A nanobody against macrophage migration inhibitory factor

The site on macrophage migration inhibitory factor (MIF) from Geotoga petraea poses a mixed chemical problem. It is built mostly from loops, in which charged side chains, aromatic rings and exposed backbone lie close together. A binder must cover nonpolar surface while compensating the polar groups that it takes out of water.

Target sequence: MPYINLKGFEEDKAISEKIVSKISEITEKPKKYIMFSNEENKISFNNKSGYLLEYRQIGELEYDKKLKIVKEITKILQEKNIHPEDIYFIFDFYPRENWGWNNKLFG

Starting nanobody: QVQLQESGGGLVQAGGSLRLSCAASGTRLWVFDSGWYRQAPGKERELVAGIDFFGETTYADSVKSRFTISRDNAKNTVYLQMNSLKPEDTAVYYCAAEDPIEDNTRYWGQGTQVTVSS

Predicted starting complex, target first:
Amino acid sequence: MPYINLKGFEEDKAISEKIVSKISEITEKPKKYIMFSNEENKISFNNKSGYLLEYRQIGELEYDKKLKIVKEITKILQEKNIHPEDIYFIFDFYPRENWGWNNKLFG
Amino acid sequence: QVQLQESGGGLVQAGGSLRLSCAASGTRLWVFDSGWYRQAPGKERELVAGIDFFGETTYADSVKSRFTISRDNAKNTVYLQMNSLKPEDTAVYYCAAEDPIEDNTRYWGQGTQVTVSS
């Protein structure tokens, strides 16, 4: 169950749908199990403004899949004239017991 | 390790009812997509009914309104209530569970025979 948060980008349903669809394709997880949110505030780094994609999920993800996510999402954001040098990614992975829903923990 | 055990199959006359049970061990089914499949001789295995992680149900057109899938999280069991059985429902019925959260692994039971006589 991936959770994606995009910082520095105004809400855009077309972009969010492309991101979710690509994540679903790469991870082989159904779109209905992928959470997406965005925050308009950009990150501040080295006296510049930038974009951050935070990716969280239960379990691990192989290096090749992480790299494919980085590349494919960078392509999507480049459609909006965002340069790859301004895009940062963080991946976080969790055991089941660190996720909760419906008044329960998954683990 | 995850294991699924079906029970409740048997011989029944047309128009009768059966309730299949699928007890799981090694995991908790409420975090899985679960379902019942069936395979008649000479045919491919087909989805009969599903209940997803959120509790939403789906049914094959051929069993809609006659079969009901449900899940009892306390007993870690998925049920298929089969009413108004027809000879065409004769098949081996398999329980399946898929982990949509972690690794998409699908698990199968060994199957239970359902035979509907006319």

All structures and outcomes here are computed, with changes in binding inferred from models of the complex rather than measured. Residues are numbered sequentially along each chain, not by an antibody scheme. Each trial edits the best nanobody so far, called the incumbent.

Trial 1. D52N removes a charge from CDR2, while I101Y and E102D add a ring and shorten an acid in CDR3. The starting design has no reliable placement on MIF, so the old residues have no assignable partners. The variant is predicted to bind more weakly and is dropped. Its placement is also uncertain, and no contact explains the loss.

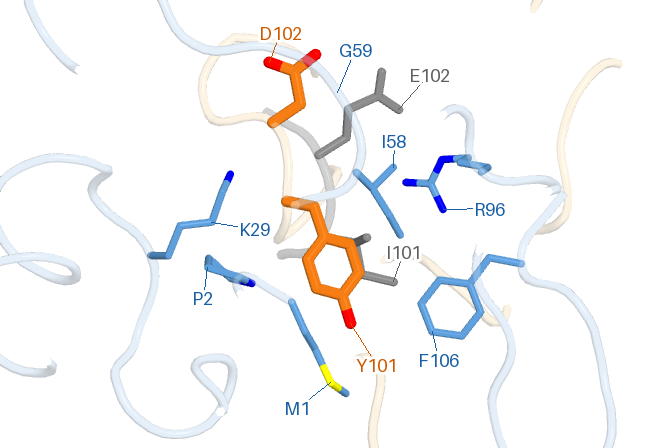
I101Y and E102D near target Met1, Lys29 and Arg96, with old side chains gray, new ones orange and target residues blue. These views use one predicted model apiece and draw its polar contacts as dashes; the text follows the consensus of the predictions, so the two can differ.

Trial 2. R28Q in CDR1 and D99Y in CDR3 replace two charged residues whose contacts are unknown. Predicted binding is essentially unchanged, and the incumbent stays. Since neither design docks convincingly, this is little evidence that the charges are dispensable.

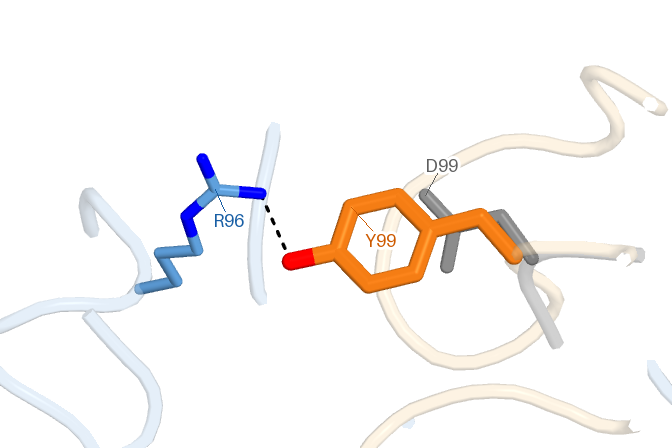
D99Y shown with target Arg96.

Trial 3. D52N returns with F53S and N104F, which remove a ring from CDR2 and add one to CDR3, at positions without established partners. Weaker binding is predicted, so the edits are discarded. The complex remains ill defined. Both variants carrying D52N have lost ground, but neither isolates it.

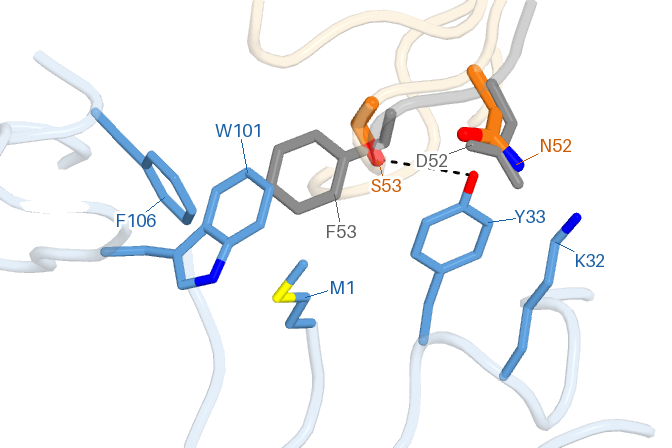
F53S and D52N with target Lys32, Tyr33, Trp101 and Phe106.

Trial 4. D99N neutralizes an acid and N104T exchanges an amide for a hydroxyl, in a CDR3 whose contacts are undetermined. The variant is expected to bind about as tightly as the incumbent, which is retained. These modest polar changes produce no definite binding mode.

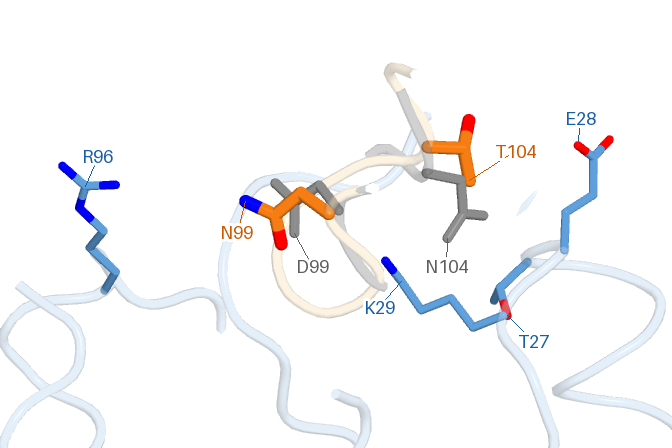
N104T and D99N with target Thr27, Glu28, Lys29 and Arg96.

Trial 5. F53G strips away one CDR2 ring, F54Y adds a hydroxyl to the next, and E102Q removes a CDR3 charge. None of the old residues has a known partner. The design is predicted to bind more weakly and is set aside. It too lacks a dependable geometry, leaving the cause open.

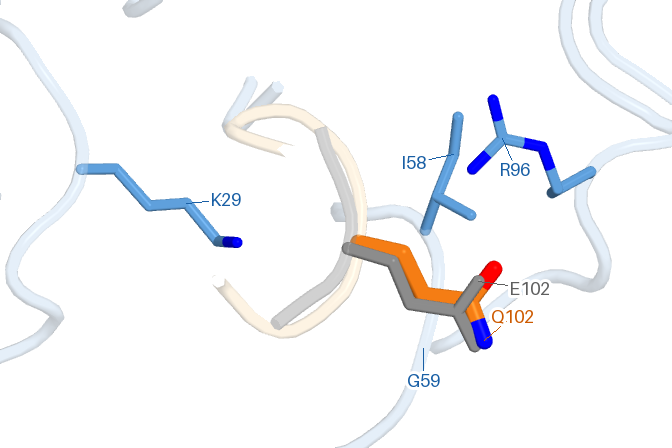
E102Q with target Lys29, Ile58, Gly59 and Arg96.

Trial 6. F54G trades a ring for backbone freedom and N104D turns an amide into an acid, again with no prior contacts to consult. Modelled binding weakens, and the starting design remains the incumbent. Lost aromatic surface could be responsible, but the model is too uncertain to show it.

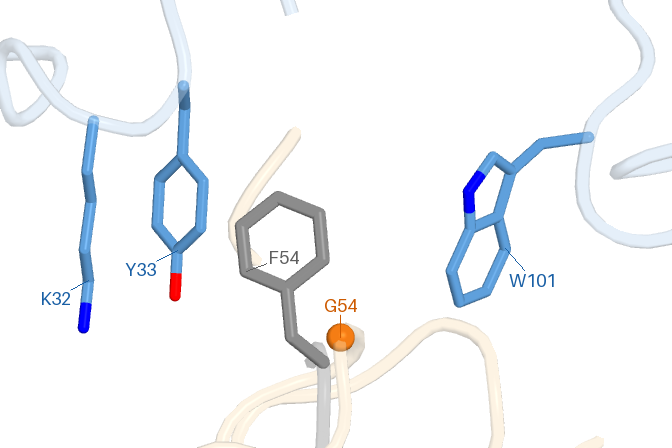
F54G with target Lys32, Tyr33 and Trp101.

Trial 7. R28I makes a CDR1 position nonpolar and I101V trims a carbon from CDR3; what either old residue touches is unresolved. Predicted affinity stays level, and neither edit is kept. The nanobody still has no settled orientation.

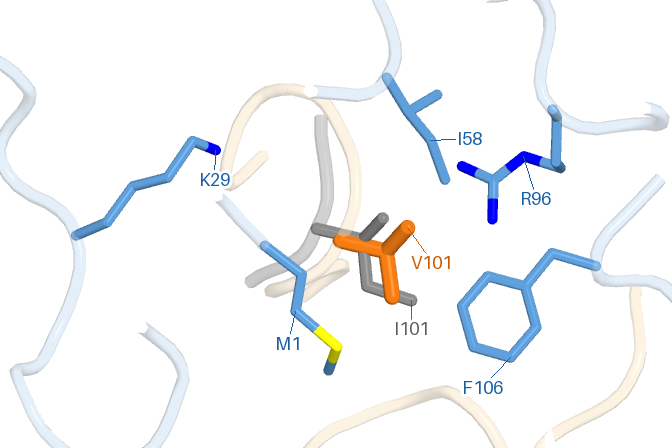
I101V with target Met1, Ile58, Arg96 and Phe106.

Trial 8. R28K keeps a positive charge, V31T swaps a methyl for a hydroxyl, and F53M replaces a rigid ring with a flexible thioether. The old residues have no defined contacts. This variant is predicted to bind more tightly and becomes the incumbent. A credible complex now emerges, in which binder Thr31 hydrogen-bonds to target Arg96. Binder Met53 lies against target Tyr33, Trp101 and Phe106, and its backbone hydrogen-bonds to that tyrosine. Binder Lys28 has no persistent partner. Methionine may adapt to the aromatic cluster while threonine adds a polar anchor, though their contributions cannot be separated.

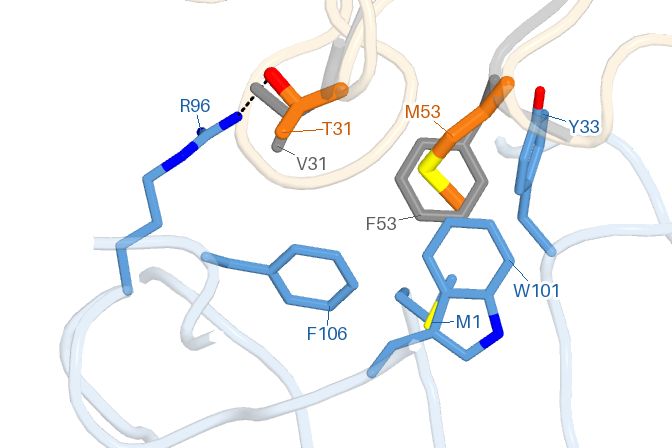
F53M and V31T with target Tyr33, Arg96, Trp101 and Phe106.

Trial 9. The edits are D52E, D99K and P100V. Binder Asp52 and Asp99 form salt bridges with target Lys32 and Arg96, respectively, while binder Pro100 rests on target Tyr33 and hydrogen-bonds through its backbone to target Lys29. The prediction is weaker binding, and the incumbent stands. The variant can no longer be placed reliably. Repulsion between the new lysine and target Arg96 is a plausible cause, although the longer acid or the loss of proline's rigidity could contribute.

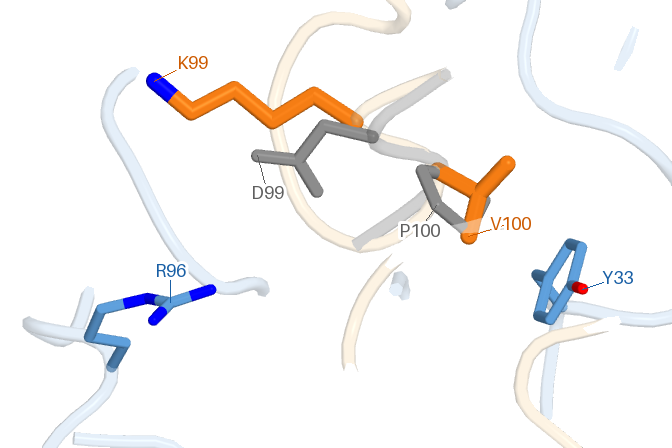
P100V and D99K with target Tyr33 and Arg96.

Trial 10. W30P, F32L and F54S replace three aromatic residues. Binder Trp30 lies against target Trp101, Lys104 and Phe106; binder Phe32 grazes target Arg96; and binder Phe54 covers target Lys32, Tyr33 and Trp101. The variant is predicted to bind far more weakly and is rejected. No well-defined complex survives. Removing two broad contacts around target Trp101 probably costs much of the nonpolar interface, and proline may also distort CDR1.

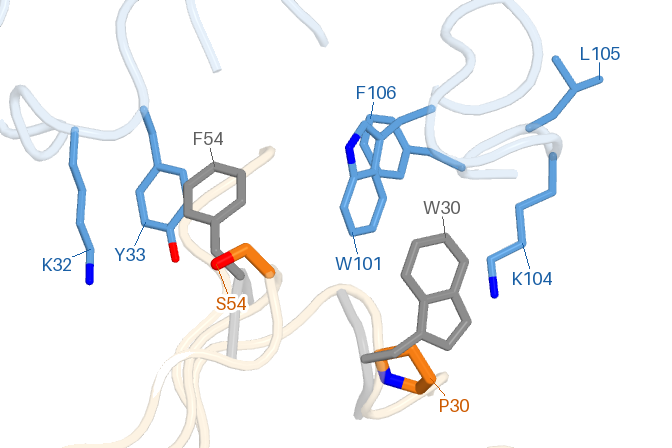
W30P and F54S with target Lys32, Tyr33, Trp101, Lys104 and Phe106.

Trial 11. D99E, I101K and E102D all fall in CDR3. Both old acids pair with target Arg96. Binder Ile101 contacts target Ile58, Arg96 and Phe106 and shares a main-chain hydrogen bond with target Met1. Computed binding is weaker, so the edits go no further. The docking becomes uncertain, but the likely difficulty is a lysine in partly nonpolar surroundings beside an arginine. Changing the reach of both acids may add to it.

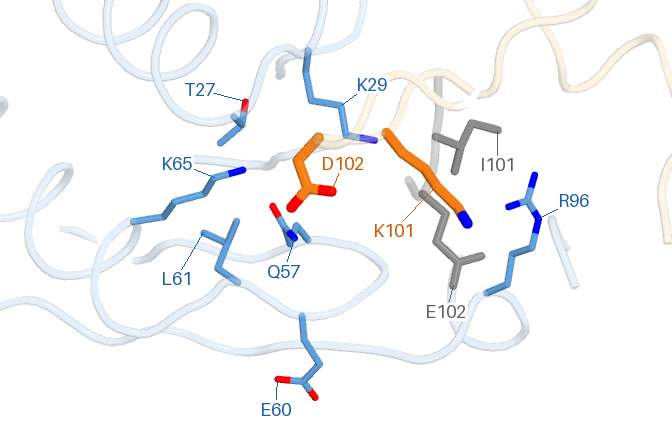
E102D and I101K, overlaid on the incumbent's pose, with target Lys29, Gln57, Glu60 and Arg96.

Trial 12. P100Y replaces the proline resting on target Tyr33, and D103S replaces an aspartate that only brushes target Lys29. The design is predicted to bind far more tightly, and both edits are carried forward. Binder Tyr100 keeps the backbone hydrogen bond to target Lys29 and spans target Pro30 as well as Tyr33, while binder Ser103 remains marginal. Elsewhere, binder Lys28 gains a hydrogen bond to the backbone of target Leu105, binder Asp33 a salt bridge with target Lys32, and binder Met53 contact with target Met1. The broader ring may help seat the whole nanobody, although a contribution from D103S cannot be excluded.

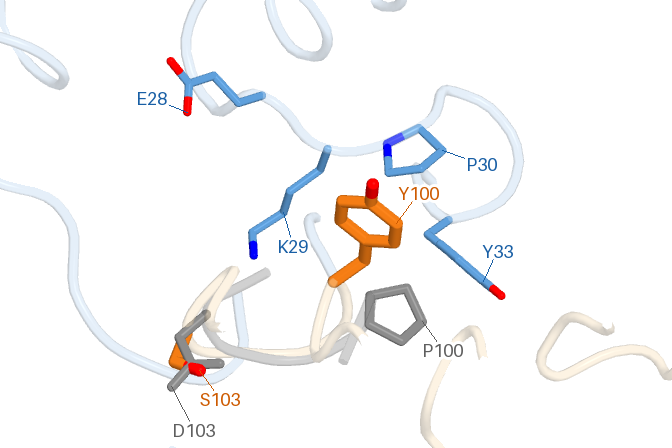
P100Y and D103S with target Glu28, Lys29, Pro30 and Tyr33.

Trial 13. F32P, D99G and Y100W alter, in turn, a glancing contact with target Arg96, a salt bridge to it, and the ring over target Pro30 and Tyr33. Predicted binding falls sharply, and the incumbent is kept. Binder Trp100 preserves the tyrosine's contacts and adds a main-chain hydrogen bond with target Met1, but binder Gly99 has no steady partner and Pro32 only skims target Tyr33. Binder Lys28, Met53 and Ile101 also lose contacts. The missing salt bridge and altered loop flexibility seem likelier causes than the larger ring.

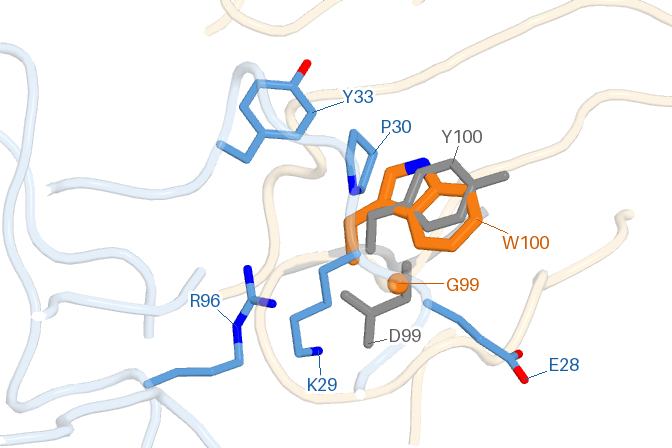
Y100W and D99G with target Lys29, Pro30, Tyr33 and Arg96.

Trial 14. T31Q, D33E and M53Y each enlarge a side chain. Binder Thr31 hydrogen-bonds to target Arg96, binder Asp33 engages target Lys32 and Tyr33, and binder Met53 sits among target Met1, Tyr33, Trp101 and Phe106. The variant is expected to bind far more weakly and is not adopted. Binder Gln31 and Glu33 retain their predecessors' contacts, the glutamine even adding some, but binder Tyr53 touches only target Tyr33 and lacks the backbone hydrogen bond. Binder Lys28 also loses its hydrogen bonds. A rigid ring probably fits position 53 poorly, consistent with the earlier gain when methionine replaced phenylalanine.

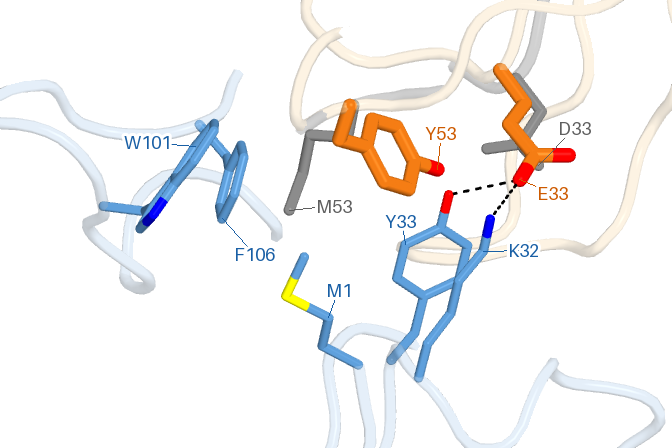
M53Y and D33E with target Met1, Lys32, Tyr33, Trp101 and Phe106.

Trial 15. T58K and E98I change residues without lasting target contacts, and I101A shortens a side chain that now meets target Met1, Tyr33 and Phe106. Tighter binding is predicted, making this the incumbent. Binder Ala101 keeps the main-chain hydrogen bond with target Met1 and the packing against Phe106, while binder Lys58 and Ile98 find no steady partners. The contacts do not explain the gain, which might reflect relieved crowding or an indirect effect on loop shape.

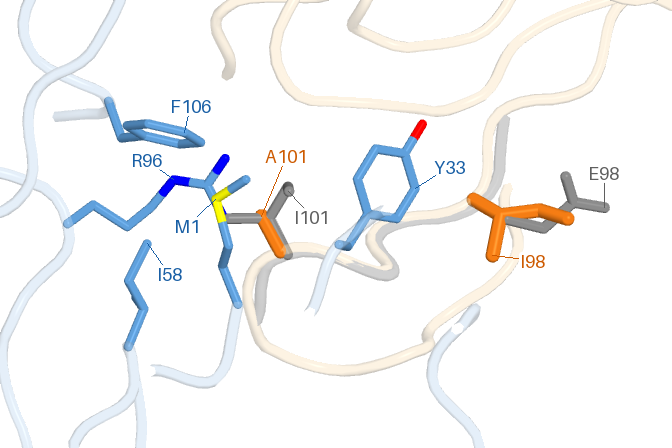
I101A and E98I with target Met1, Tyr33, Ile58, Arg96 and Phe106.

Trial 16. T31V removes the hydroxyl bonded to target Arg96, F54Y extends the ring lying on target Lys32, Tyr33 and Trp101, and Y100R replaces the ring over target Pro30 and Tyr33. The variant is predicted to bind far more weakly and is discarded. Binder Tyr54 and Arg100 keep the packing and add hydrogen bonds to the backbones of target Lys32 and Glu28, respectively, whereas binder Val31 retains only its contact with target Phe106. The new bonds apparently cannot offset the lost one, or the cost of a positive charge near target Lys29.

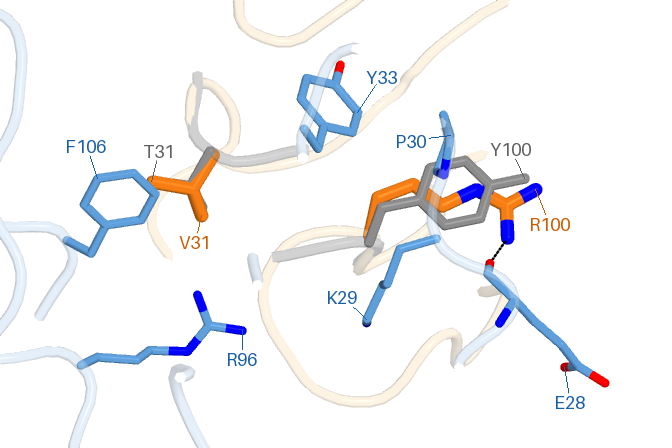
Y100R and T31V with target Glu28, Lys29, Tyr33, Arg96 and Phe106.

Trial 17. K28R and T31N exchange polar residues in CDR1. Binder Lys28 hydrogen-bonds to the backbone of target Leu105 and Gly107, and binder Thr31 meets target Arg96 and Phe106. Predicted binding is about the same, so the incumbent stays. Both replacements preserve the hydrogen bonds, and binder Asn31 adds one to the backbone of target Phe106. Binder Trp30 gains some packing while Glu102 loses some. These positions seem to tolerate a different shape when the polar function remains.

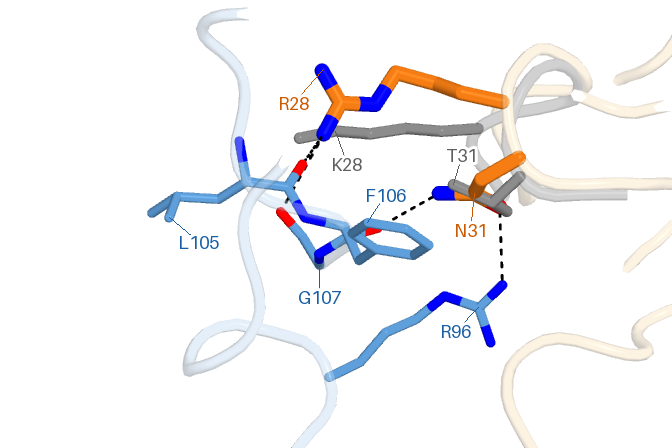
K28R and T31N with target Arg96, Leu105, Phe106 and Gly107.

Trial 18. T31I, F32I and A101V introduce branched hydrocarbons. Binder Thr31 hydrogen-bonds to target Arg96, which binder Phe32 scarcely reaches, and binder Ala101 adjoins target Met1 and Phe106. The design is predicted to bind more weakly and is dropped. Binder Ile31 presses against target Arg96 and Phe106 without a hydrogen bond, binder Ile32 makes no stable contact, and binder Val101 gains nothing over alanine. Binder Lys28 and Met53 also lose contacts. As in trial 16, depriving the arginine of a polar partner is a plausible cause, though not an isolated one.

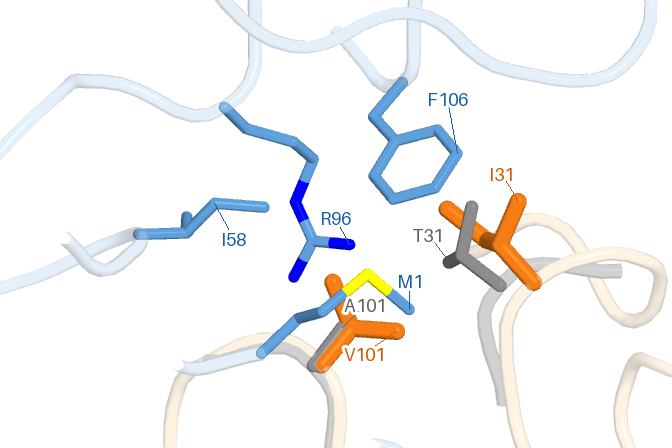
A101V and T31I with target Met1, Ile58, Arg96 and Phe106.

The best design is the incumbent from trial 15, carrying R28K, V31T, F53M, T58K, E98I, P100Y, I101A and D103S. It is predicted to bind far more tightly than the starting nanobody, through a confidently modelled interface.

Final sequence: QVQLQESGGGLVQAGGSLRLSCAASGTKLWTFDSGWYRQAPGKERELVAGIDMFGETKYADSVKSRFTISRDNAKNTVYLQMNSLKPEDTAVYYCAAIDYAESNTRYWGQGTQVTVSS

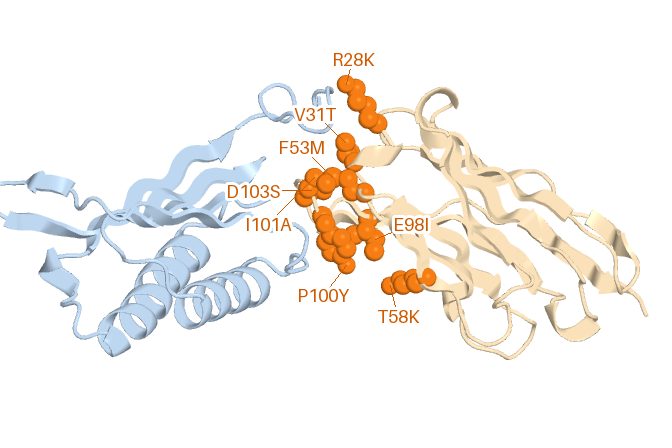
The whole final complex, with MIF pale blue, the nanobody pale orange and side chains that differ from the start as orange spheres.

The predictions favor broad nonpolar coverage of the target's aromatic residues. Binder Trp30, Met53 and Phe54 together cover target Tyr33, Trp101 and Phe106, with a flexible chain preferred at position 53, and binder Tyr100 extends the coverage to target Pro30. Alanine suffices at binder position 101, where the backbone bonds to target Met1.

Around this core, the models favor acids and hydrogen-bonding groups facing the target's basic residues. Binder Asp99, Glu102 and a small polar residue at position 31 engage target Arg96, and binder Asp52 pairs with target Lys32. Binder Asp33 bonds to target Tyr33, binder Asn104 to the target stretch from Thr27 to Lys29, and lysine or arginine at binder position 28 to the target's C-terminal backbone.

The predictions disfavor stripping the rings from binder positions 30 and 54, placing a ring at 53 or a hydrocarbon at 31, removing the acid at 99, and adding positive charge at 99 to 101. Because every trial combines edits, each of these preferences remains an inference.